# Reshaping an antibody interface against a P-type ATPase

The starting design was an antibody Fv, a paired heavy-chain and light-chain variable domain, seated against a mostly helical patch of its target. That target was a transporting P-type ATPase (HAD superfamily, subfamily IC) from Alcaligenaceae, and the sequence used may be just one domain of it.

Target sequence: MQIGVLKLAGLETEQCAATLAGALKAINGVNAVEVSFKNSKATVSFNEDQVSSQRLQVAVEDAGYQIAKPVHGEDGACCGGCGG

Starting design: VH: EVQLVESGGGLVQPGGSLRLSCAASGFTFSIFRMNWVRQAPGKGLEWVGEIRTKANSYTTHYAESVKGRFTISRDDSKNSLYLQMNSLKTEDTAVYYCARLNRGKYFDDSGKFDGSPWGQGTTVTVSS VL: DIVMTQTPLSLSVTPGQPASISCKSSQSLLYFKEFYFLNWVLQKPGQSPQRLIYEASLRDSGVPDRFSGSGSGTDFTLKISRVEAEDVGVYYCMQNKELYTFGQGTKLEIK

In silico complex, binder last:
């Protein structure tokens, strides 16, 4: 059992967040999904033997949203492009 | 129940224009990429183009055979997909399908899995 | 553009016998080292197309298990273990890795 946190770009409404949560819950091996419109992220509990994080990412991308950046290992990094 | 219903087909002369509509129901239209696919009489399926979601800035892509002549649009508030066809040629004669050619499968509004829905098609005949 | 080539373009099968349809793509359909975005679509006579198989091998809901998809890379196969009368129609492979491309179709008939 794994927890994945997917940072999202392009969520426009709480309805879109709810529908995306339903689509992610539909994937075999997904146990729980929370999509936060406010925080622009999806938190997914899944069985890594049945479903990969890549399948979750495909579903998000197909809905028109992007994975904004990796969770874990990318804490607090200054965005160099912003300094420009 | 997921439905896609095309309308607006008819007879038109070469060089003419026609606008097709597709009414969607039974699923959250606004989060899916949508497509037009056509089938000339006695021929196979030919992808015409796609329109992506508002999250992807409604970006469109077209088959080379229709690029510059056809324009796909959508109105998410009306659950509707459109195809504007200009400078029509006899080669454009076909049944035109509205289709959701999604990867994977998703719940519909009734909580059942839907796969990849297609409409019933609308016929466009371009003839002198 | 990814080109999809089907063989055969037509086949005639005695009921109860197996059938096999090949689809070849001009480029690998692999995505994320995991997915092959290859679909099989059936158009029965007088009907709209319907998807049977997605991601090369996964059946849509309600598709009988006599239909199976397999393959990887650029080479894919749809098999029907025992053909039934309701299986007649035209079978298309379709890639949705980069935009969308259909094969030419394979017409299945009962003899």
């Amino acid at each position: 059992m794994q927890i994945g946190v997917l940072k999202l770009a392009g969520l426009e409404t709480e309805q879109c967040a709810a529908t995306l949560a339903g689509a992610l819950k539909a994937i075999n091996g997904v146990n729980a999904v929370e999509v936060s419109f406010k925080n622009s992220k999806a938190t997914v509990s899944f069985n890594e033997d049945q479903v990969s994080s890549q399948r979750l990412q495909v579903a998000v991308e197909d809905a028109g949203y992007q994975i904004a950046k990796p969770v874990h290992g990318e804490d607090g990094a200054c965005c160099g492009g912003c300094g420009g | 129940e997921v439905q896609l219903v095309e309308s607006g087909g008819g007879l038109v002369q070469p060089g003419g224009s026609l606008r097709l509509s597709c009414a969607a129901s039974g699923f959250t239209f606004s989060i899916f990429r949508m497509n037009w696919v056509r089938q000339a009489p006695g021929k196979g399926l030919e992808w015409v183009g796609e329109i992506r979601t508002k999250a992807n800035s409604y970006t469109t892509h077209y088959a080379e055979s229709v690029k510059g002549r056809f324009t796909i649009s959508r109105d998410d508030s009306k659950n509707s997909l459109y195809l504007q066809m200009n400078s029509l040629k006899t080669e454009d004669t076909a049944v035109y399908y509205c289709a959701r050619l999604n990867r994977g499968k998703y719940f519909d509004d009734s909580g059942k899995f839907d796969g990849s829905p297609w409409g019933q098609g609308t016929t466009v005949t371009v003839s002198s | 553009d990814i080109v999809m080539t089907q063989t055969p373009l037509s086949l005639s099968v005695t009921p109860g016998q197996p059938a096999s349809i090949s689809c070849k793509s001009s480029q690998s359909l692999l995505y994320f080292k995991e997915f092959y975005f290859l679909n099989w679509v059936l158009q029965k006579p007088g009907q709209s197309p319907q998807r049977l198989i997605y991601e090369a091998s996964l059946r849509d809901s309600g598709v009988p298990d006599r239909f199976s998809g397999s393959g990887s890379g650029t080479d894919f196969t749809l098999k029907i273990s025992r053909v039934e009368a309701e299986d007649v129609g035209v079978y298309y492979c379709m890639q949705n890795k980069e935009l969308y491309t259909f094969g030419q179709g394979t017409k299945l008939e009962i003899k």

All structures and effects on binding described here were computed, and none has been tested experimentally. Residues are numbered sequentially along each chain, not by an antibody scheme.

Light-chain Tyr31, Phe32, Phe35 and Phe37, all in CDR-L1, gathered around target Val58. Salt bridges joined light-chain Glu55 to target Arg55 and heavy-chain Arg103 to target Asp62. Heavy-chain Thr53 and Ala55 met the target from Ala63 to Tyr65, where a helix gave way to a loop. On another helix, target Thr19 and Ala26 supported heavy-chain Ile31 and Phe107, respectively.

Each variant was built on and compared with the current lead, initially this design.

## Light-chain E55D

This change shortened light-chain Glu55, the CDR-L2 residue paired with target Arg55. Predicted affinity was far lower, and the variant could not be placed reliably on the target. Aspartate keeps the charge but is one methylene shorter, which suggested that the salt bridge depended on reach.

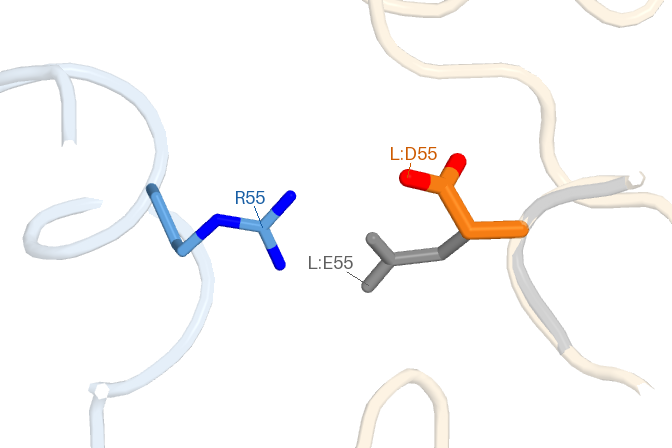
Light-chain E55D near target Arg55, overlaid on the earlier pose, with the old side chain gray, the new one orange and the target blue. Here and below, any dashes link polar atoms that lie close in one sampled model; the text goes by what most predictions agree on, which may be fewer bonds.

## Heavy-chain Y106G/F107L

Two aromatic residues in CDR-H3 were replaced: heavy-chain Tyr106, which grazed target Ala23 and Ala59, and heavy-chain Phe107, which rested on target Ala26. The pair was predicted to be deleterious, and no dependable binding mode emerged. Lost ring surface or the flexibility of glycine may have been responsible, but the two changes could not be separated.

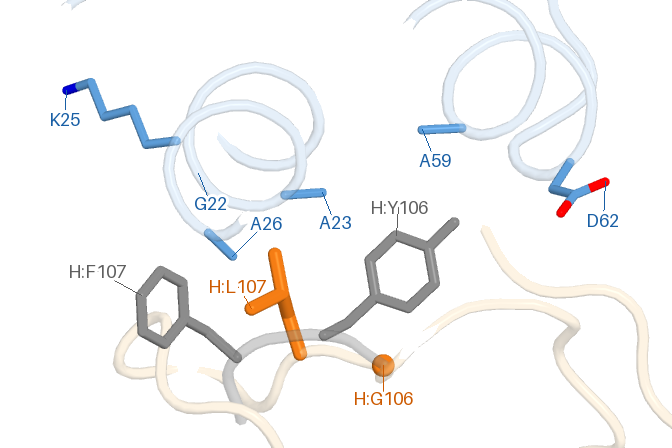
Heavy-chain Y106G/F107L overlaid on the earlier pose, near target Gly22, Ala23, Lys25, Ala26, Ala59 and Asp62.

## Heavy-chain Y106S

Here only heavy-chain Tyr106 changed, giving up the ring that brushed target Ala23 and Ala59 for a small polar side chain. The variant was inferior by the score, and its placement was uncertain. Such faint contacts hardly explained the loss, so the tyrosine may also have helped shape the loop.

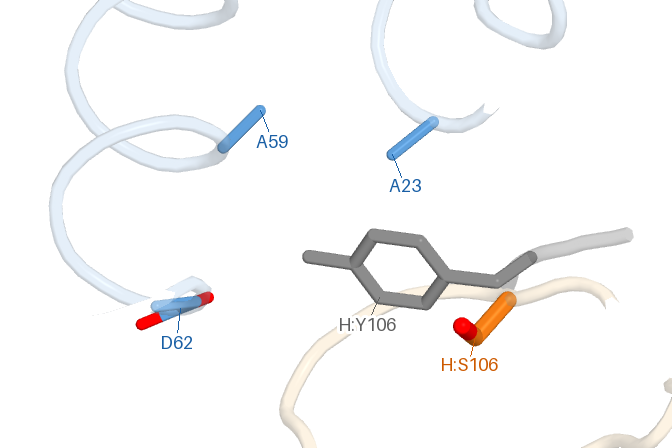
Heavy-chain Y106S beside target Ala23, Ala59 and Asp62.

## Heavy-chain T53S with light-chain E55F

Heavy-chain Thr53, in CDR-H2, hydrogen-bonded to the backbone of target Ala63, while light-chain Glu55 held target Arg55. With serine and phenylalanine in their respective places, predicted affinity was lower and the pose was unresolved. Serine retains a hydroxyl, whereas phenylalanine cannot form a salt bridge. That made the light-chain change the likelier cause, though it was not isolated.

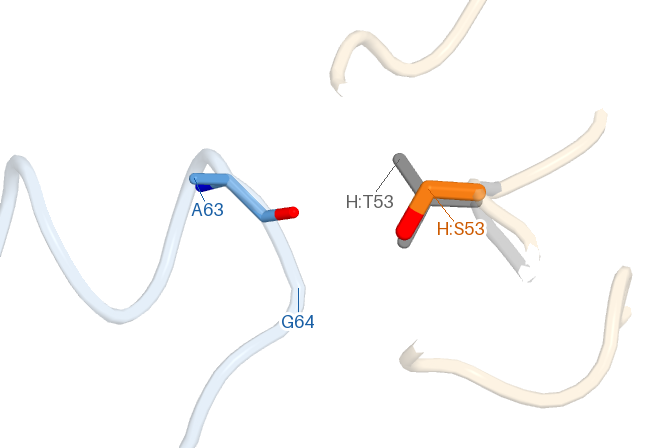
Heavy-chain T53S overlaid on the earlier pose, near target Ala63 and Gly64.

## Heavy-chain F107K

Lysine replaced heavy-chain Phe107, the ring lying against target Ala26. The modelled interface improved, and this variant became the current lead.

The lysine still leaned on target Ala26, and the two residues now shared a hydrogen bond between their backbones. Its methylene chain apparently supplied enough nonpolar surface to stand in for the ring. Because the new bond involved only main-chain atoms, the benefit may have come from letting the loop settle differently against the helix.

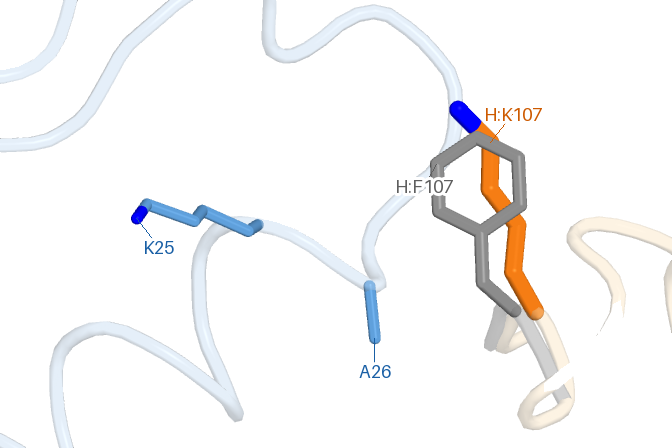
Heavy-chain F107K near target Lys25 and Ala26, with the old binder overlaid on the new pose.

## Heavy-chain Y106A with light-chain F37L

In the current lead, heavy-chain Tyr106 lay against target Ala26 and Ile27, and light-chain Phe37 against target Val58. Trimming them to alanine and leucine was predicted to be strongly deleterious, leaving no trustworthy pose. Removing both rings probably thinned the packing at two parts of the site, although the share due to each was unknown.

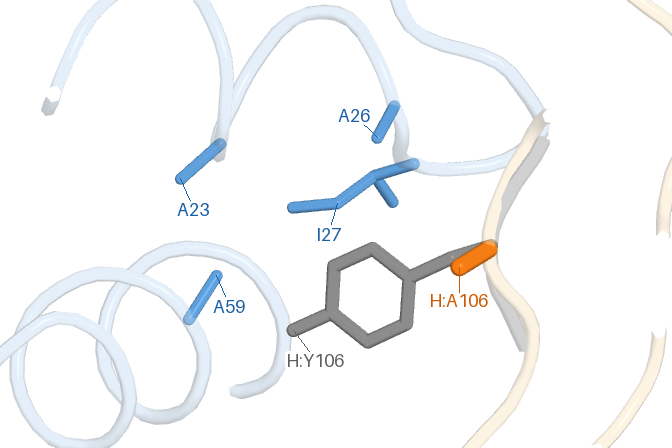
Heavy-chain Y106A among target Ala23, Ala26, Ile27 and Ala59.

## Heavy-chain G104L/K105A

These CDR-H3 neighbours became leucine and alanine. Heavy-chain Gly104 had only skimmed target Arg55, and heavy-chain Lys105 had done the same with target Ala26, Ile27 and Asn28. Predicted affinity was higher, so both changes joined heavy-chain F107K in the current lead.

The leucine nestled against target Arg55, Val58 and Ala59, while the alanine stayed as marginal as the lysine had been. Elsewhere, light-chain Phe32 lost its packing with target Gln54. Covering nonpolar surface that glycine could not reach was a plausible source of the gain, but neither change was tried alone.

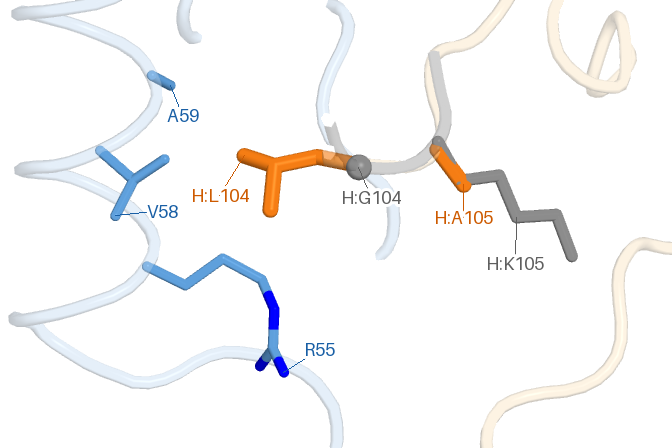
Heavy-chain G104L/K105A with target Arg55, Val58 and Ala59.

## Light-chain F32L

Light-chain Phe32, by now in contact with target Val58 and Glu61, was exchanged for leucine. The change was predicted to be neutral and was not kept. Leucine packed against target Gln57 instead, perhaps trading one modest contact for another.

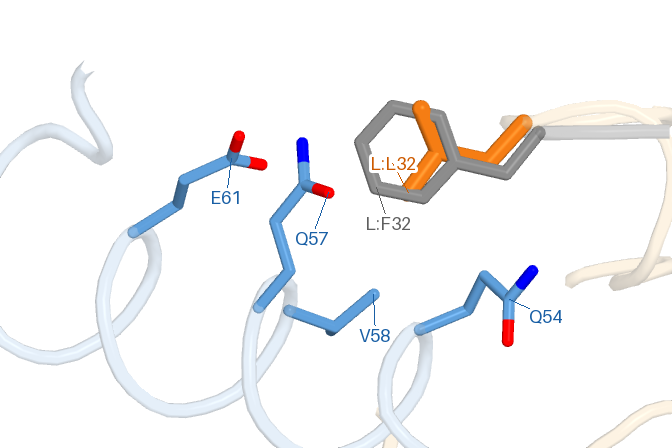
Light-chain F32L beside target Gln54, Gln57, Val58 and Glu61.

## Heavy-chain F113P

Further along CDR-H3, proline replaced heavy-chain Phe113, which sat against target Asn28. This variant was superior by the score and became the current lead.

Proline made only glancing contact with that asparagine, so direct contacts did not explain the gain. Its restricted backbone may have steadied the loop, or a bulky hydrophobic ring may have been a poor neighbour for the polar amide.

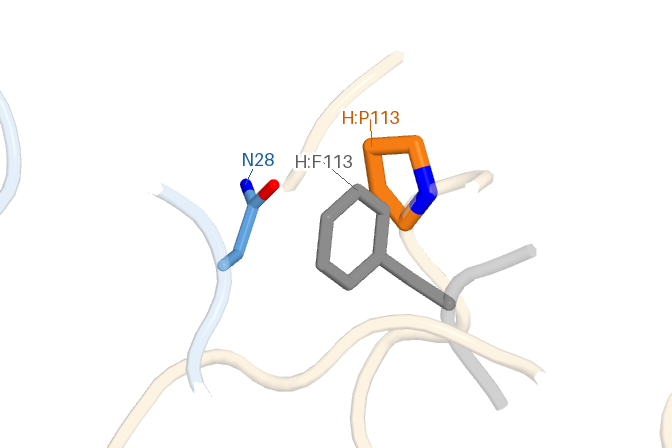
Heavy-chain F113P next to target Asn28.

## Heavy-chain T53F

Heavy-chain Thr53 both packed against target Ala63 and hydrogen-bonded to its backbone. When phenylalanine took its place, the modelled interface deteriorated.

The ring lay on target Asp62 and Ala63, and heavy-chain Arg33 gained a salt bridge to target Asp62. However, the threonine's hydrogen bond was gone, and heavy-chain Ala55 lost its packing on target Gly64. A close polar fit at the helix end seemed to be worth more than the added contacts.

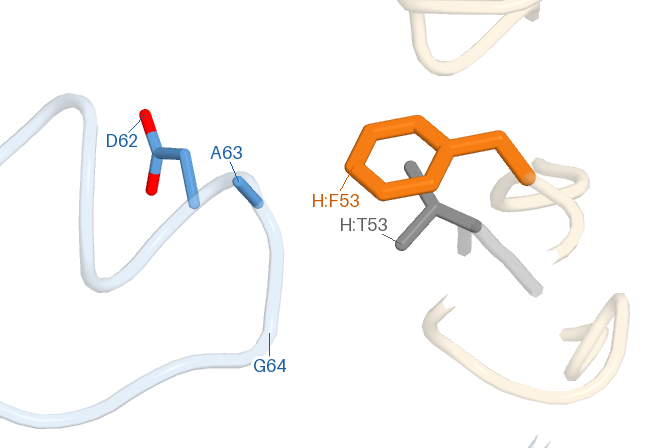
Heavy-chain T53F with target Asp62, Ala63 and Gly64.

## Heavy-chain A55V/Y106F

This variant enlarged heavy-chain Ala55, which touched target Gly64 and Tyr65, and removed the hydroxyl from heavy-chain Tyr106, which touched target Ala26 and Ile27. Predicted affinity was much lower.

Both new residues kept those partners, and the losses appeared nearby. Heavy-chain Thr53 gave up its hydrogen bond and packing with target Ala63, and heavy-chain Lys107 no longer rested on target Ile27. The branched valine may have wedged CDR-H2 away from the target, though the missing hydroxyl could also have mattered.

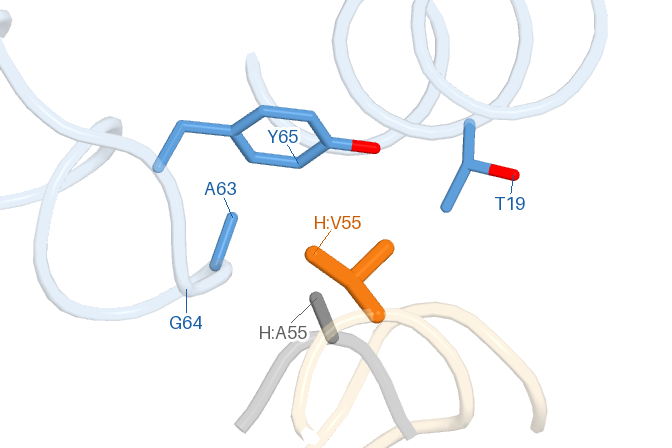
Heavy-chain A55V near target Thr19, Ala63, Gly64 and Tyr65.

## Light-chain F32L in the heavy-chain Pro113 background

Leucine again replaced light-chain Phe32, whose ring now spanned target Gln57, Val58 and Glu61. Predicted affinity was essentially unchanged, and the current lead stood. The leucine only brushed target Gln57 and Val58, suggesting that close packing at this position contributed little.

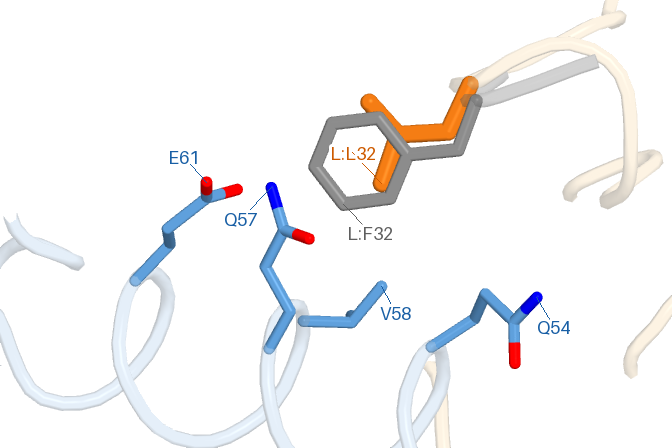
Light-chain F32L facing target Gln54, Gln57, Val58 and Glu61.

## Heavy-chain R33G with light-chain F32L

The same replacement of light-chain Phe32 was combined with glycine at heavy-chain Arg33, a CDR-H1 residue hydrogen-bonded to the backbone of target Asp62. The variant was about level by the score and was not carried forward.

Glycine made no lasting contact, the leucine again grazed target Gln57 and Val58, and light-chain Glu34 gained a hydrogen bond to target Gln54. The arginine's bond may have been dispensable, or the new one may have offset its loss.

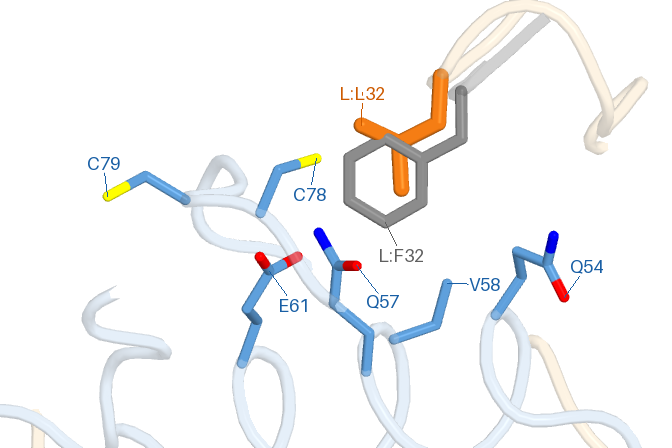
Light-chain F32L with target Gln54, Gln57, Val58, Glu61, Cys78 and Cys79.

## Light-chain K33N

Light-chain Lys33 sat in CDR-L1 without consistently touching the target. Changing it to asparagine was predicted to be neutral, and the lysine stayed. Asparagine found no stable partner either, as might be expected for a position outside the contact surface.

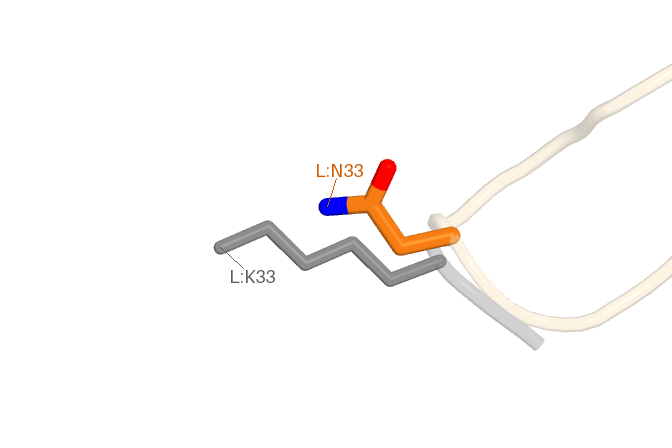
Light-chain K33N, with no target residue close enough to be drawn.

## Light-chain F32K

This change put a positive charge at light-chain Phe32, whose ring covered target Gln57, Val58 and Glu61. The modelled interface neither improved nor deteriorated appreciably, so the current lead was retained. Lysine formed a salt bridge with target Glu61 in place of the packing. Charged groups must shed water to pair up, which may explain why the bridge brought no net benefit.

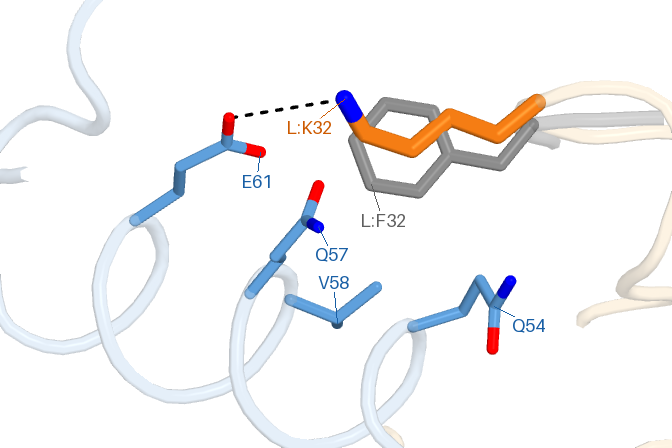
Light-chain F32K beside target Gln54, Gln57, Val58 and Glu61.

## The final design: heavy-chain G104L/K105A/F107K/F113P

The best design overall carried four changes, all in CDR-H3. Its predicted affinity was far higher than that of the starting design, and its interface was modelled with confidence.

Final design: VH: EVQLVESGGGLVQPGGSLRLSCAASGFTFSIFRMNWVRQAPGKGLEWVGEIRTKANSYTTHYAESVKGRFTISRDDSKNSLYLQMNSLKTEDTAVYYCARLNRLAYKDDSGKPDGSPWGQGTTVTVSS VL: DIVMTQTPLSLSVTPGQPASISCKSSQSLLYFKEFYFLNWVLQKPGQSPQRLIYEASLRDSGVPDRFSGSGSGTDFTLKISRVEAEDVGVYYCMQNKELYTFGQGTKLEIK

In this complex, heavy-chain Lys107 kept its backbone bond with target Ala26, packed against target Ala26 and Ile27, and hydrogen-bonded to the backbones of target Lys25 and Val30. Heavy-chain Ala105 shared a main-chain hydrogen bond with target Asn28.

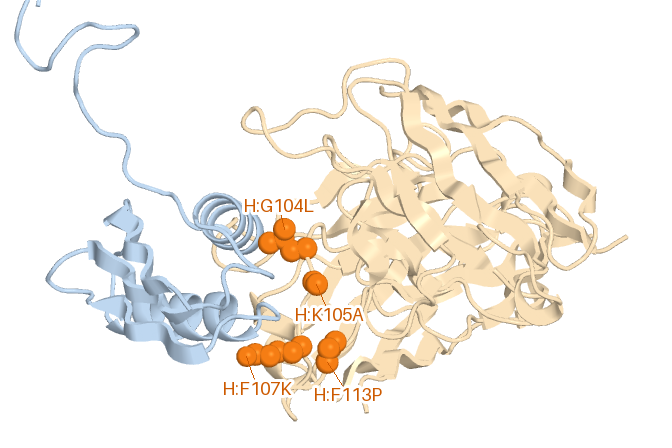
The whole final complex, with the target pale blue, the binder pale orange and the side chains that differ from the start as orange spheres.

## What this target wants from a binder

The predictions favored hydrophobic cover around target Val58, supplied by light-chain Tyr31, Phe35 and Phe37 and by heavy-chain Leu104, which arrived together with Ala105. Salt bridges flanked that patch: a full-length glutamate at light-chain position 55 for target Arg55, and heavy-chain Arg103, never varied, for target Asp62.

Along target Lys25 to Val30, they favored a heavy-chain loop able to bond with the target's backbone, with tyrosine at 106, lysine at 107 and proline at 113. Near target Ala63 to Tyr65, the preferred heavy-chain residues were compact: a hydrogen-bonding threonine at 53 and probably alanine at 55.

Light-chain positions 32 and 33 tolerated the changes tried, as did heavy-chain position 33 in one combination. By these predictions, the things to avoid were shortening or removing the acid at light-chain 55, stripping the ring from heavy-chain 106, and adding bulk where CDR-H2 met the end of the helix.